Student: The target is an HPF/RaiA family ribosome-associated protein from Xanthomonadales.

Target sequence: MSIETTVAFQGMSPSPALREDIQRHAARLARFAPRLQACDVTVRRNENRHRQGNHYLVRIRLTMPGRVFEAGDVALPDRRHEDPYLAAHDAFEAMRRQLEDHVRIERDRARVQPPASGSLPET

Starting minibinder sequence: SLEEALAKLGGRPRQRDGVQLSPRTKKALDELEDTVEELSGKASREESRRLWIEFYVAKNAAYEAAAAQ

Computed backbone of the complex, before any changes:
């Protein structure tokens, strides 16, 4: 039901509000994937090279029985990742897509028909 | 556009630490978040992205209003 979620902060002091937001994201993933065992999140704050301010890189590692998923640390070319809450959202969306693909692949594997007929929706 | 509005707020982390939302506001945001999650699961990728941006704009505005009090 509930999963162990850890949030590490690098290049910044711990933020209780950001931790709470990330924990909410993890809880949503756990509802989608009940066999999820752990969610480890790293938030890294870096100073922008060519303008004032900071950008944030969020990396997620999910542990399931027999498998680990990793997502995040993928910066968009725009300014969204100067907002740590949007950076966290984007990382969890990337993770959600990996989990959805995994569930689809496991469902197709349990069938006798080729996965192409039931598994080729756009990603 | 919504993305342009979010860009106007970019460049600094939105300050939520030390800000208390009323229980009513927090509950409303939690319920809105659940609704957005349900709708985004049925939507195209582009529509889902728009829904989540609008949600984060609203949540940021609630924290900013609470901080101004």
């Amino acid at each position: 039901m509930s999963i162990e979620t850890t949030v590490a902060f690098q290049g910044m002091s711990p933020s209780p509000a950001l931790r709470e937001d990330i924990q909410r994201h993890a809880a949503r993933l756990a509802r989608f994937a009940p066999r999820l065992q752990a969610c480890d999140v790293t938030v890294r704050r870096n100073e922008n090279r060519h303008r004032q301010g900071n950008h944030y890189l969020v990396r997620i590692r999910l542990t399931m029985p027999g498998r680990v998923f990793e997502a995040g640390d993928v910066a968009l070319p725009d300014r969204r990742h100067e907002d740590p809450y949007l950076a966290a959202h984007d990382a969890f969306e990337a993770m959600r897509r990996q989990l959805e693909d995994h569930v689809r692949i496991e469902r197709d594997r349990a069938r006798v028909q080729p996965p192409a007929s039931g598994s080729l929706p756009e990603t | 556009s919504l993305e342009e509005a979010l860009a106007k707020l970019g460049g600094r982390p939105r300050q939520r630490d030390g800000v208390q939302l009323s229980p009513r506001t927090k509950k409303a945001l939690d319920e809105l978040e659940d609704t957005v999650e349900e709708l985004s699961g049925k939507a195209s990728r582009e529509e889902s992205r728009r829904l989540w941006i609008e949600f984060y704009v609203a949540k940021n505005a609630a924290y900013e209003a609470a901080a101004a009090q």

Tutor: All structures and binding effects here are model predictions, so experiments might show something different.

Student: What happens in the first round, with the binder mutations D17->V, R45->H and W52->E?

Tutor: The variant ranks lower than the start, which remains the parent sequence, the design on which new mutations are made. Neither can be placed reliably on the target, so contacts cannot explain the difference.

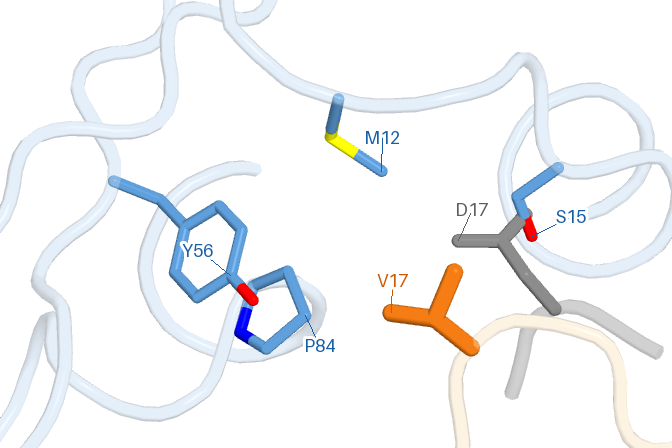
D17->V near target M12, S15, Y56 and P84, with the old binder overlaid on the new pose, the old side chain gray, the new one orange and target residues blue. In every panel, a dashed line is a polar contact in that particular model; a bond that most other predictions lack is treated as absent in the text.

Student: And G41->R, in the second helix?

Tutor: It is predicted to strengthen binding, and joins the parent sequence. The binder now has a well-defined pose, in which the arginine forms a salt bridge with target E93 and lies against target R96 despite their shared charge. A long, positive side chain probably supplies an anchor that glycine cannot.

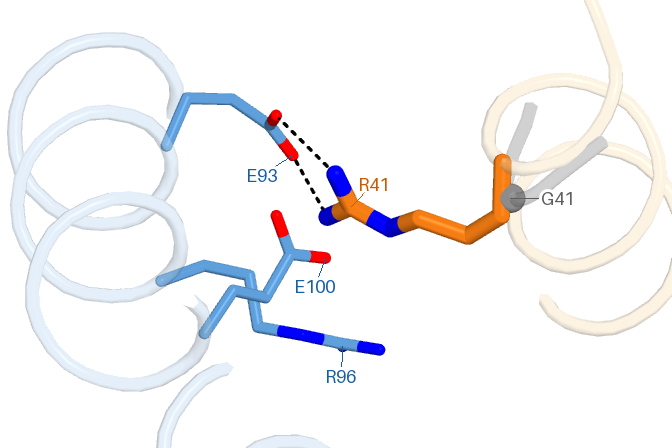
G41->R with target E93, R96 and E100.

Student: What about R16->V and D17->V, in the binder's loop?

Tutor: Predicted binding is much weaker, and the pose becomes uncertain. In the parent sequence, R16 rests on target Y85, while D17 hydrogen-bonds to target S15 and the backbone of A17. Valine has neither arginine's reach nor aspartate's polar group, so either loss could matter.

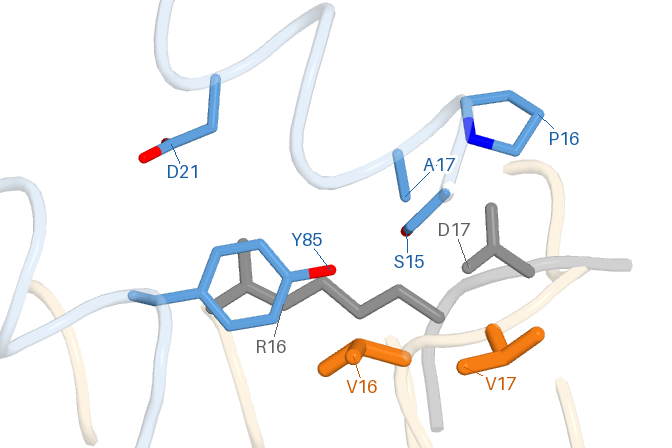
R16->V and D17->V overlaid on the earlier pose, with target S15, P16, A17, D21 and Y85.

Student: How does the round with G10->E, R41->K and Y56->F go?

Tutor: It scores below the parent sequence. Binder E10 gains salt bridges to target R51 and R79, but sits near the negative E82. Lysine at 41 loses the bridge to target E93. Phenylalanine at 56 keeps the packing against target Y85, L86 and H89, but lacks the hydroxyl that bonded to H25. Together the losses seem to outweigh the gains.

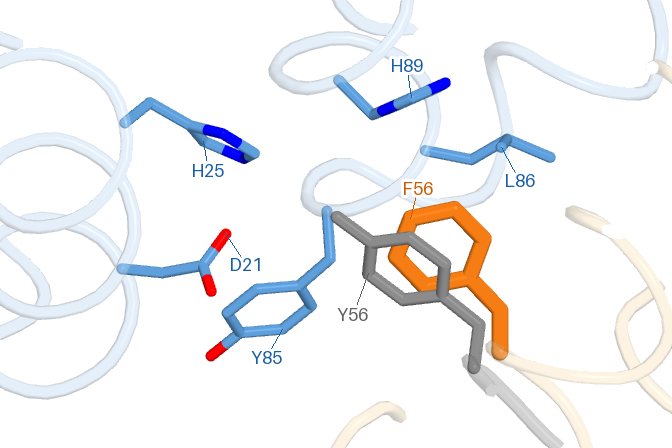
Binder Y56->F among target D21, H25, Y85, L86 and H89.

Student: What do E37->P and R45->Q do?

Tutor: They are computed to be unfavorable, with no dependable pose. Binder R45 has no lasting target contact to lose, but E37 lies against target R28 and pairs with R96. Proline removes that charge and may also distort the second helix.

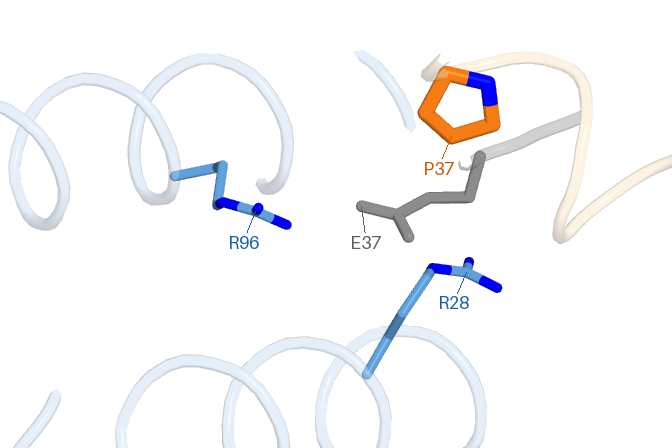
E37->P beside target R28 and R96.

Student: And K26->Q, R49->K and V57->I?

Tutor: Predicted binding is much stronger, and all three enter the parent sequence. Unlike the arginine it replaces, K49 settles against target R80, with a backbone hydrogen bond as well. Q26 gives up a salt bridge to target E20, and position 57 still has no consistent target partner. Elsewhere, binder L6 meets target R79, I53 meets target R80, and N60 bonds to target D83, while D30 leaves target R24. The binder may be seated better overall, though no single mutation can be credited.

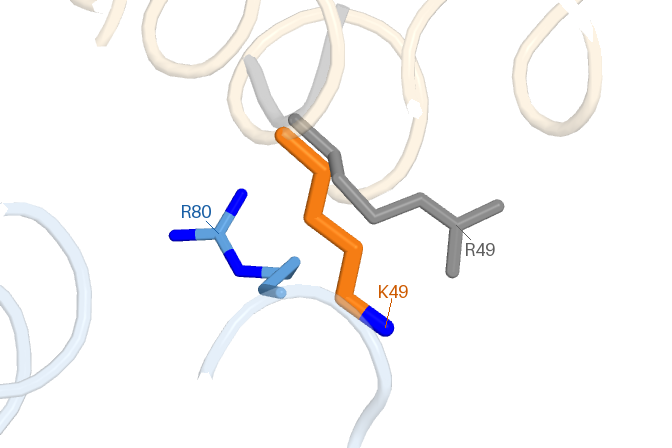
R49->K beside target R80, with the old binder overlaid on the new pose.

Student: What comes of R12->F, D34->G and K49->S?

Tutor: That variant ranks far lower and cannot be placed with confidence. Binder R12 and D34 only graze the target, whereas K49 lies along target R80. Serine may be too short to replace it, and glycine could loosen the second helix.

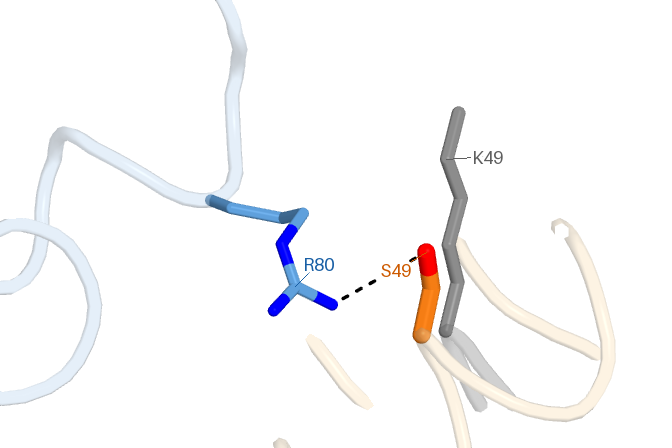
K49->S beside target R80.

Student: How about D17->Y, E33->D and D34->H?

Tutor: These are predicted to weaken binding greatly, leaving no clear pose. Binder D34 has little contact to lose, but bulky tyrosine probably cannot reproduce the bonds from D17 to target S15 and A17. Shortening E33 may also strain its salt bridge to target R24.

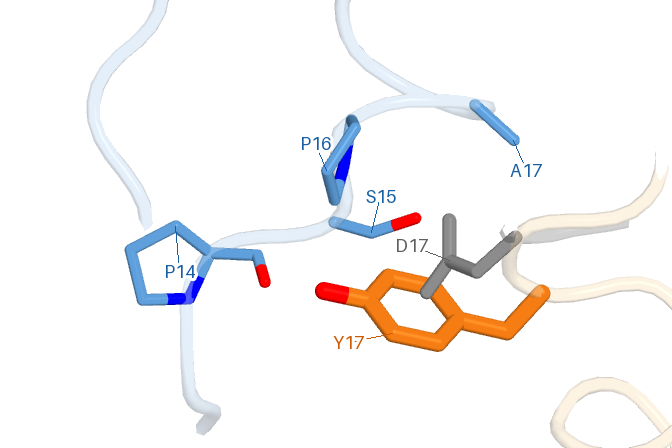
D17->Y overlaid on the earlier pose, with target P14, S15, P16 and A17.

Student: And D17->I with D34->E?

Tutor: The pair scores far below the parent sequence. Isoleucine touches target S15 and P84 and has a backbone hydrogen bond with S15, but the bond to A17 is gone. Binder E34 finds no stable partner. The pose shifts, and binder R16 comes off target Y85, suggesting that aspartate at 17 helps hold the loop in position.

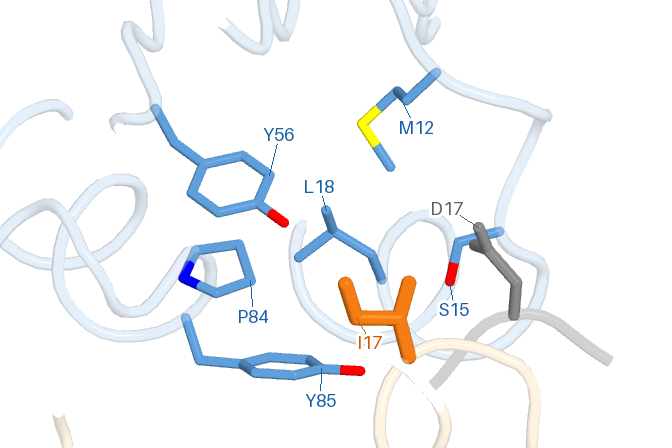
D17->I near target M12, S15, L18, P84 and Y85, with the old binder overlaid on the new pose.

Student: What does the round with R16->K and E37->L give?

Tutor: Much weaker predicted binding, and an unresolved pose. Leucine cannot make the salt bridges that E37 forms with target R28 and R96. Lysine preserves the charge at 16, but may fit against target Y85 less well than arginine.

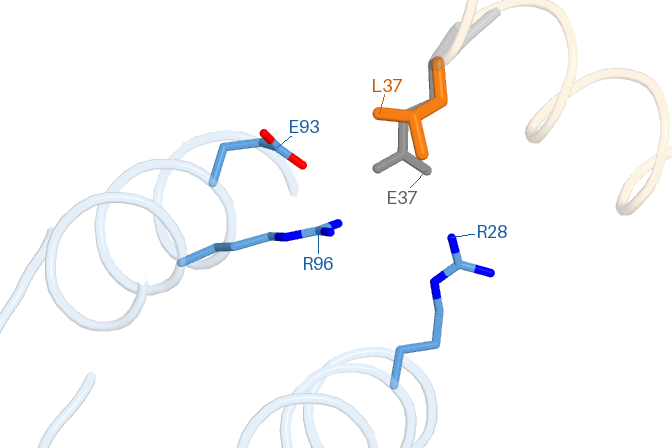
E37->L overlaid on the earlier pose, with target R28, E93 and R96.

Student: What about G11->E, P13->D and E37->Q?

Tutor: They are computed to be highly unfavorable, and the placement becomes unreliable. In the parent sequence, G11 makes a backbone hydrogen bond with target D83, and P13 nestles among target M12, L18, Y56 and P84. New negative charges probably suit neither that largely nonpolar patch nor the acidic D83. Glutamine also removes the charge at binder position 37.

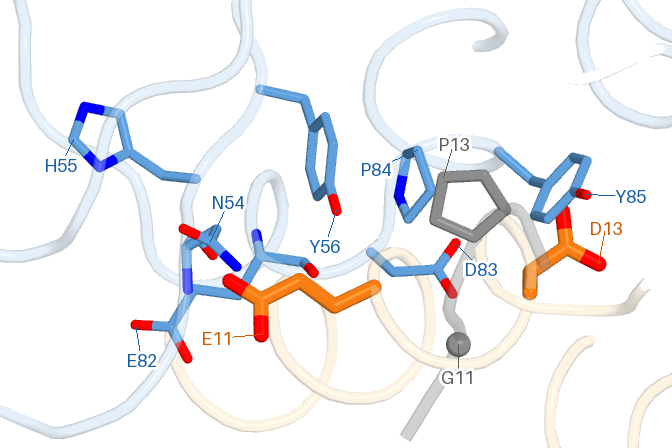
G11->E and P13->D overlaid on the earlier pose, near target Y56, E82, D83, P84 and Y85.

Student: And G11->A, E33->G and E37->S?

Tutor: This combination ranks far lower, with no trustworthy pose. It removes the acids that pair with target R24, R28 and R96, a plausible cause. Alanine might also restrict the binder's loop where G11 meets target D83.

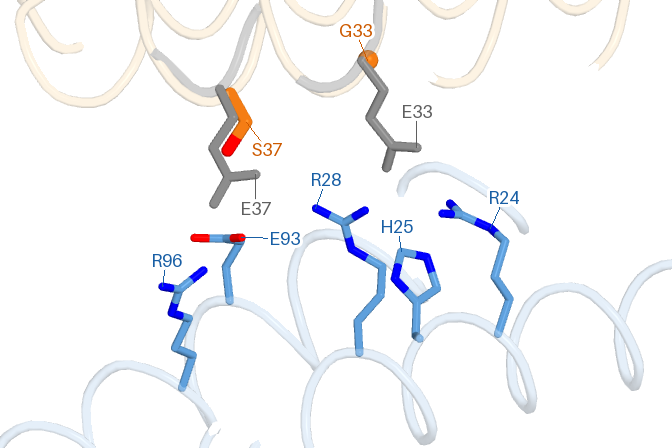
E33->G and E37->S overlaid on the earlier pose, near target R24, R28, E93 and R96.

Student: How do E33->D, E37->R and K59->D fare?

Tutor: They are predicted to weaken binding sharply, and no definite pose emerges. Replacing binder K59 removes a positive charge near target R24, but the acid at 33 that pairs with R24 gets shorter. Position 37 also turns positive where it faced two target arginines, which probably causes repulsion.

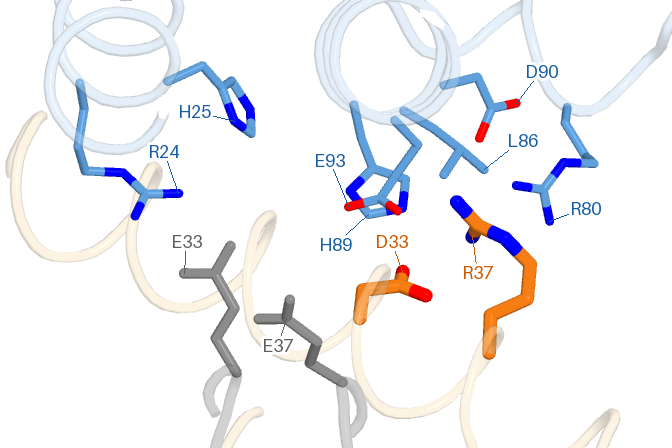
E33->D and E37->R overlaid on the earlier pose, near target R24, H25, H89, D90 and E93.

Student: What happens with A7->L and E37->D?

Tutor: The pair scores above the parent sequence, and both are carried forward. Leucine reaches target E82 and D83, where alanine made no lasting contact. Nearby, binder E3 now touches target R79, and L6 moves from R79 onto target D83 and L86. Aspartate at 37 loses the bridges to target R28 and R96 and stays near the negative E93. Better packing of the first helix may outweigh that loss, but neither mutation is tested alone.

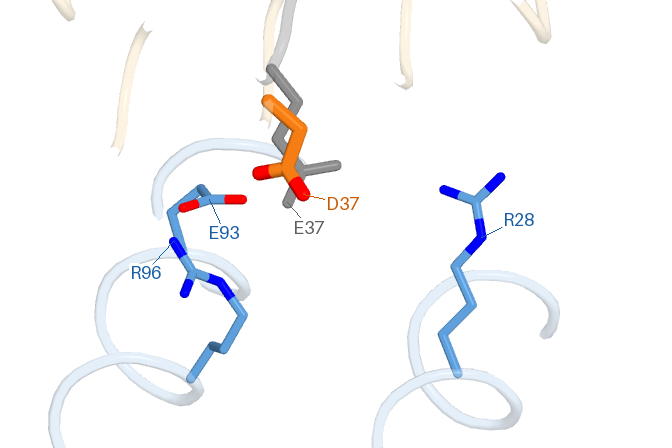
E37->D with target R28, E93 and R96.

Student: And L6->S by itself?

Tutor: Predicted binding is much weaker. Leucine lies against target R80, D83 and L86, whereas serine only brushes R80. Binder L7 also slips from target E82 and D83 to R79. As the sole mutation, this is good evidence that nonpolar bulk at 6 helps seat the first helix.

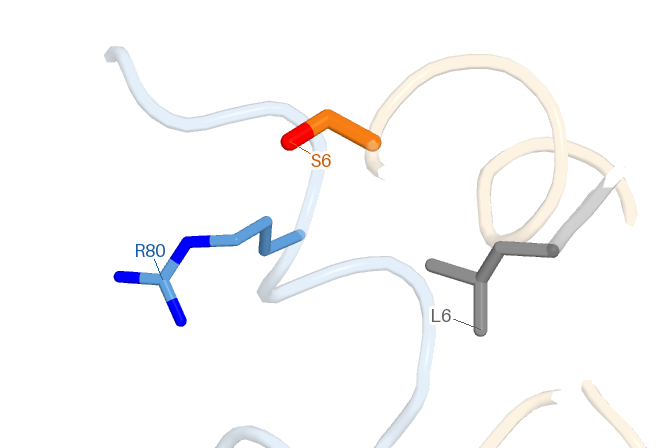
L6->S beside target R80, with the old binder overlaid on the new pose.

Student: What do R16->V and W52->L do?

Tutor: They are computed to be very unfavorable, leaving the pose in doubt. In the current parent sequence, R16 pairs with target D21 as well as resting on Y85, and W52 lies against target H89. The smaller replacements probably cover those rings poorly, and valine cannot form a salt bridge.

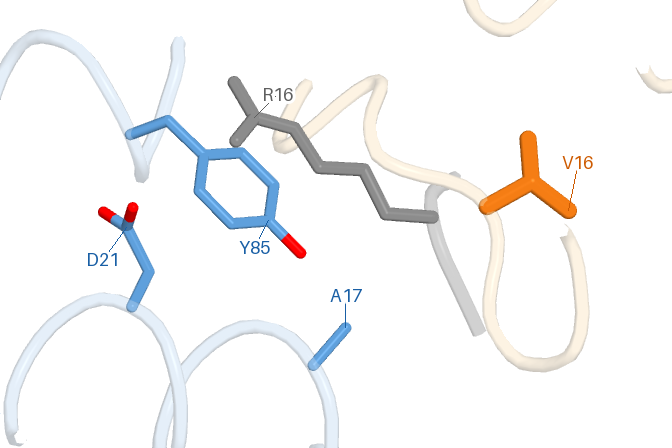
R16->V overlaid on the earlier pose, with target A17, D21 and Y85.

Student: How about R14->Y, E33->H and R41->P?

Tutor: The variant scores far below the parent sequence. Where arginine only skimmed the surface, Y14 packs against target M12, S13 and S15 and bonds to the S13 backbone. However, H33 trades the salt bridge to target R24 for contact with R28, and P41 loses both the packing against target R96 and a bridge to E100. Those losses, perhaps with helix strain from proline, appear to dominate.

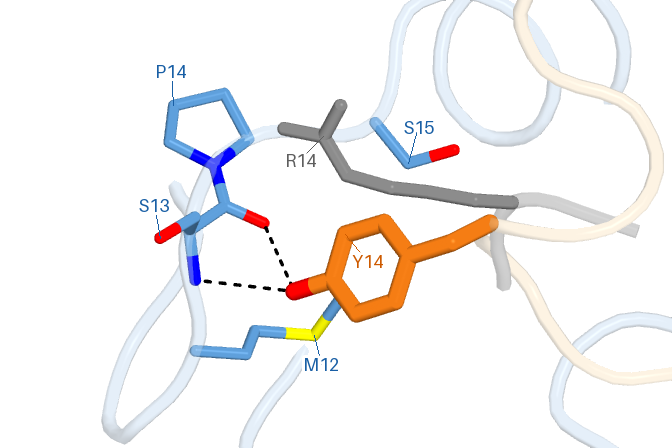
R14->Y with target M12, S13, P14 and S15.

Student: And L7->E, R16->L and E33->I?

Tutor: Together they rank far lower. Binder E7 exchanges packing against target E82 and D83 for a salt bridge to R79. Binder L16 still touches target Y85 but cannot pair with D21, and I33 loses the bridge to target R24. The new charge pair apparently does not compensate.

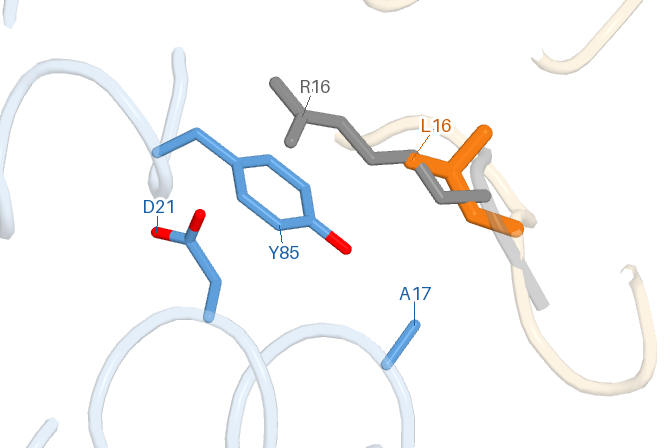
R16->L with target A17, D21 and Y85.

Student: Which design ranks highest overall?

Tutor: The one carrying A7->L, K26->Q, E37->D, G41->R, R49->K and V57->I. Its predicted binding is much stronger than that of the start, and its interface is modelled with confidence.

Final sequence: SLEEALLKLGGRPRQRDGVQLSPRTQKALDELEDTVDELSRKASREESKRLWIEFYIAKNAAYEAAAAQ

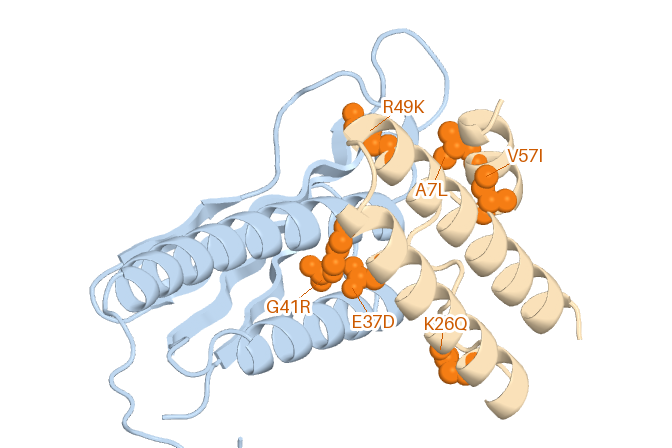
The whole final complex, with the target pale blue, the binder pale orange and side chains that differ from the start as orange spheres.

Student: So what does this target want from a binder?

Tutor: The predictions favor bulky nonpolar side chains along the target's surface from R80 to H89. Binder L6 has the most direct support, joined by L7, I53 and the aromatic W52 and Y56. K49 adds a long side chain against target R80, and N60 a hydrogen bond to target D83. In the binder's loop, the favored set is glycine at 11, proline at 13 for the nonpolar patch, arginine at 16 for target D21 and Y85, and aspartate at 17 for target S15 and A17.

On the second helix, they favor glutamate at 33 facing target R24, arginine at 41 near target E93, R96 and E100, and an acid at 37, although its salt bridges appear dispensable. They disfavor a small polar residue at 6, nonpolar replacements at 16 or 17, neutral or positive residues at 37, and proline in that helix. Most of these preferences come from combined mutations, so they are less certain than those at 6 and 41.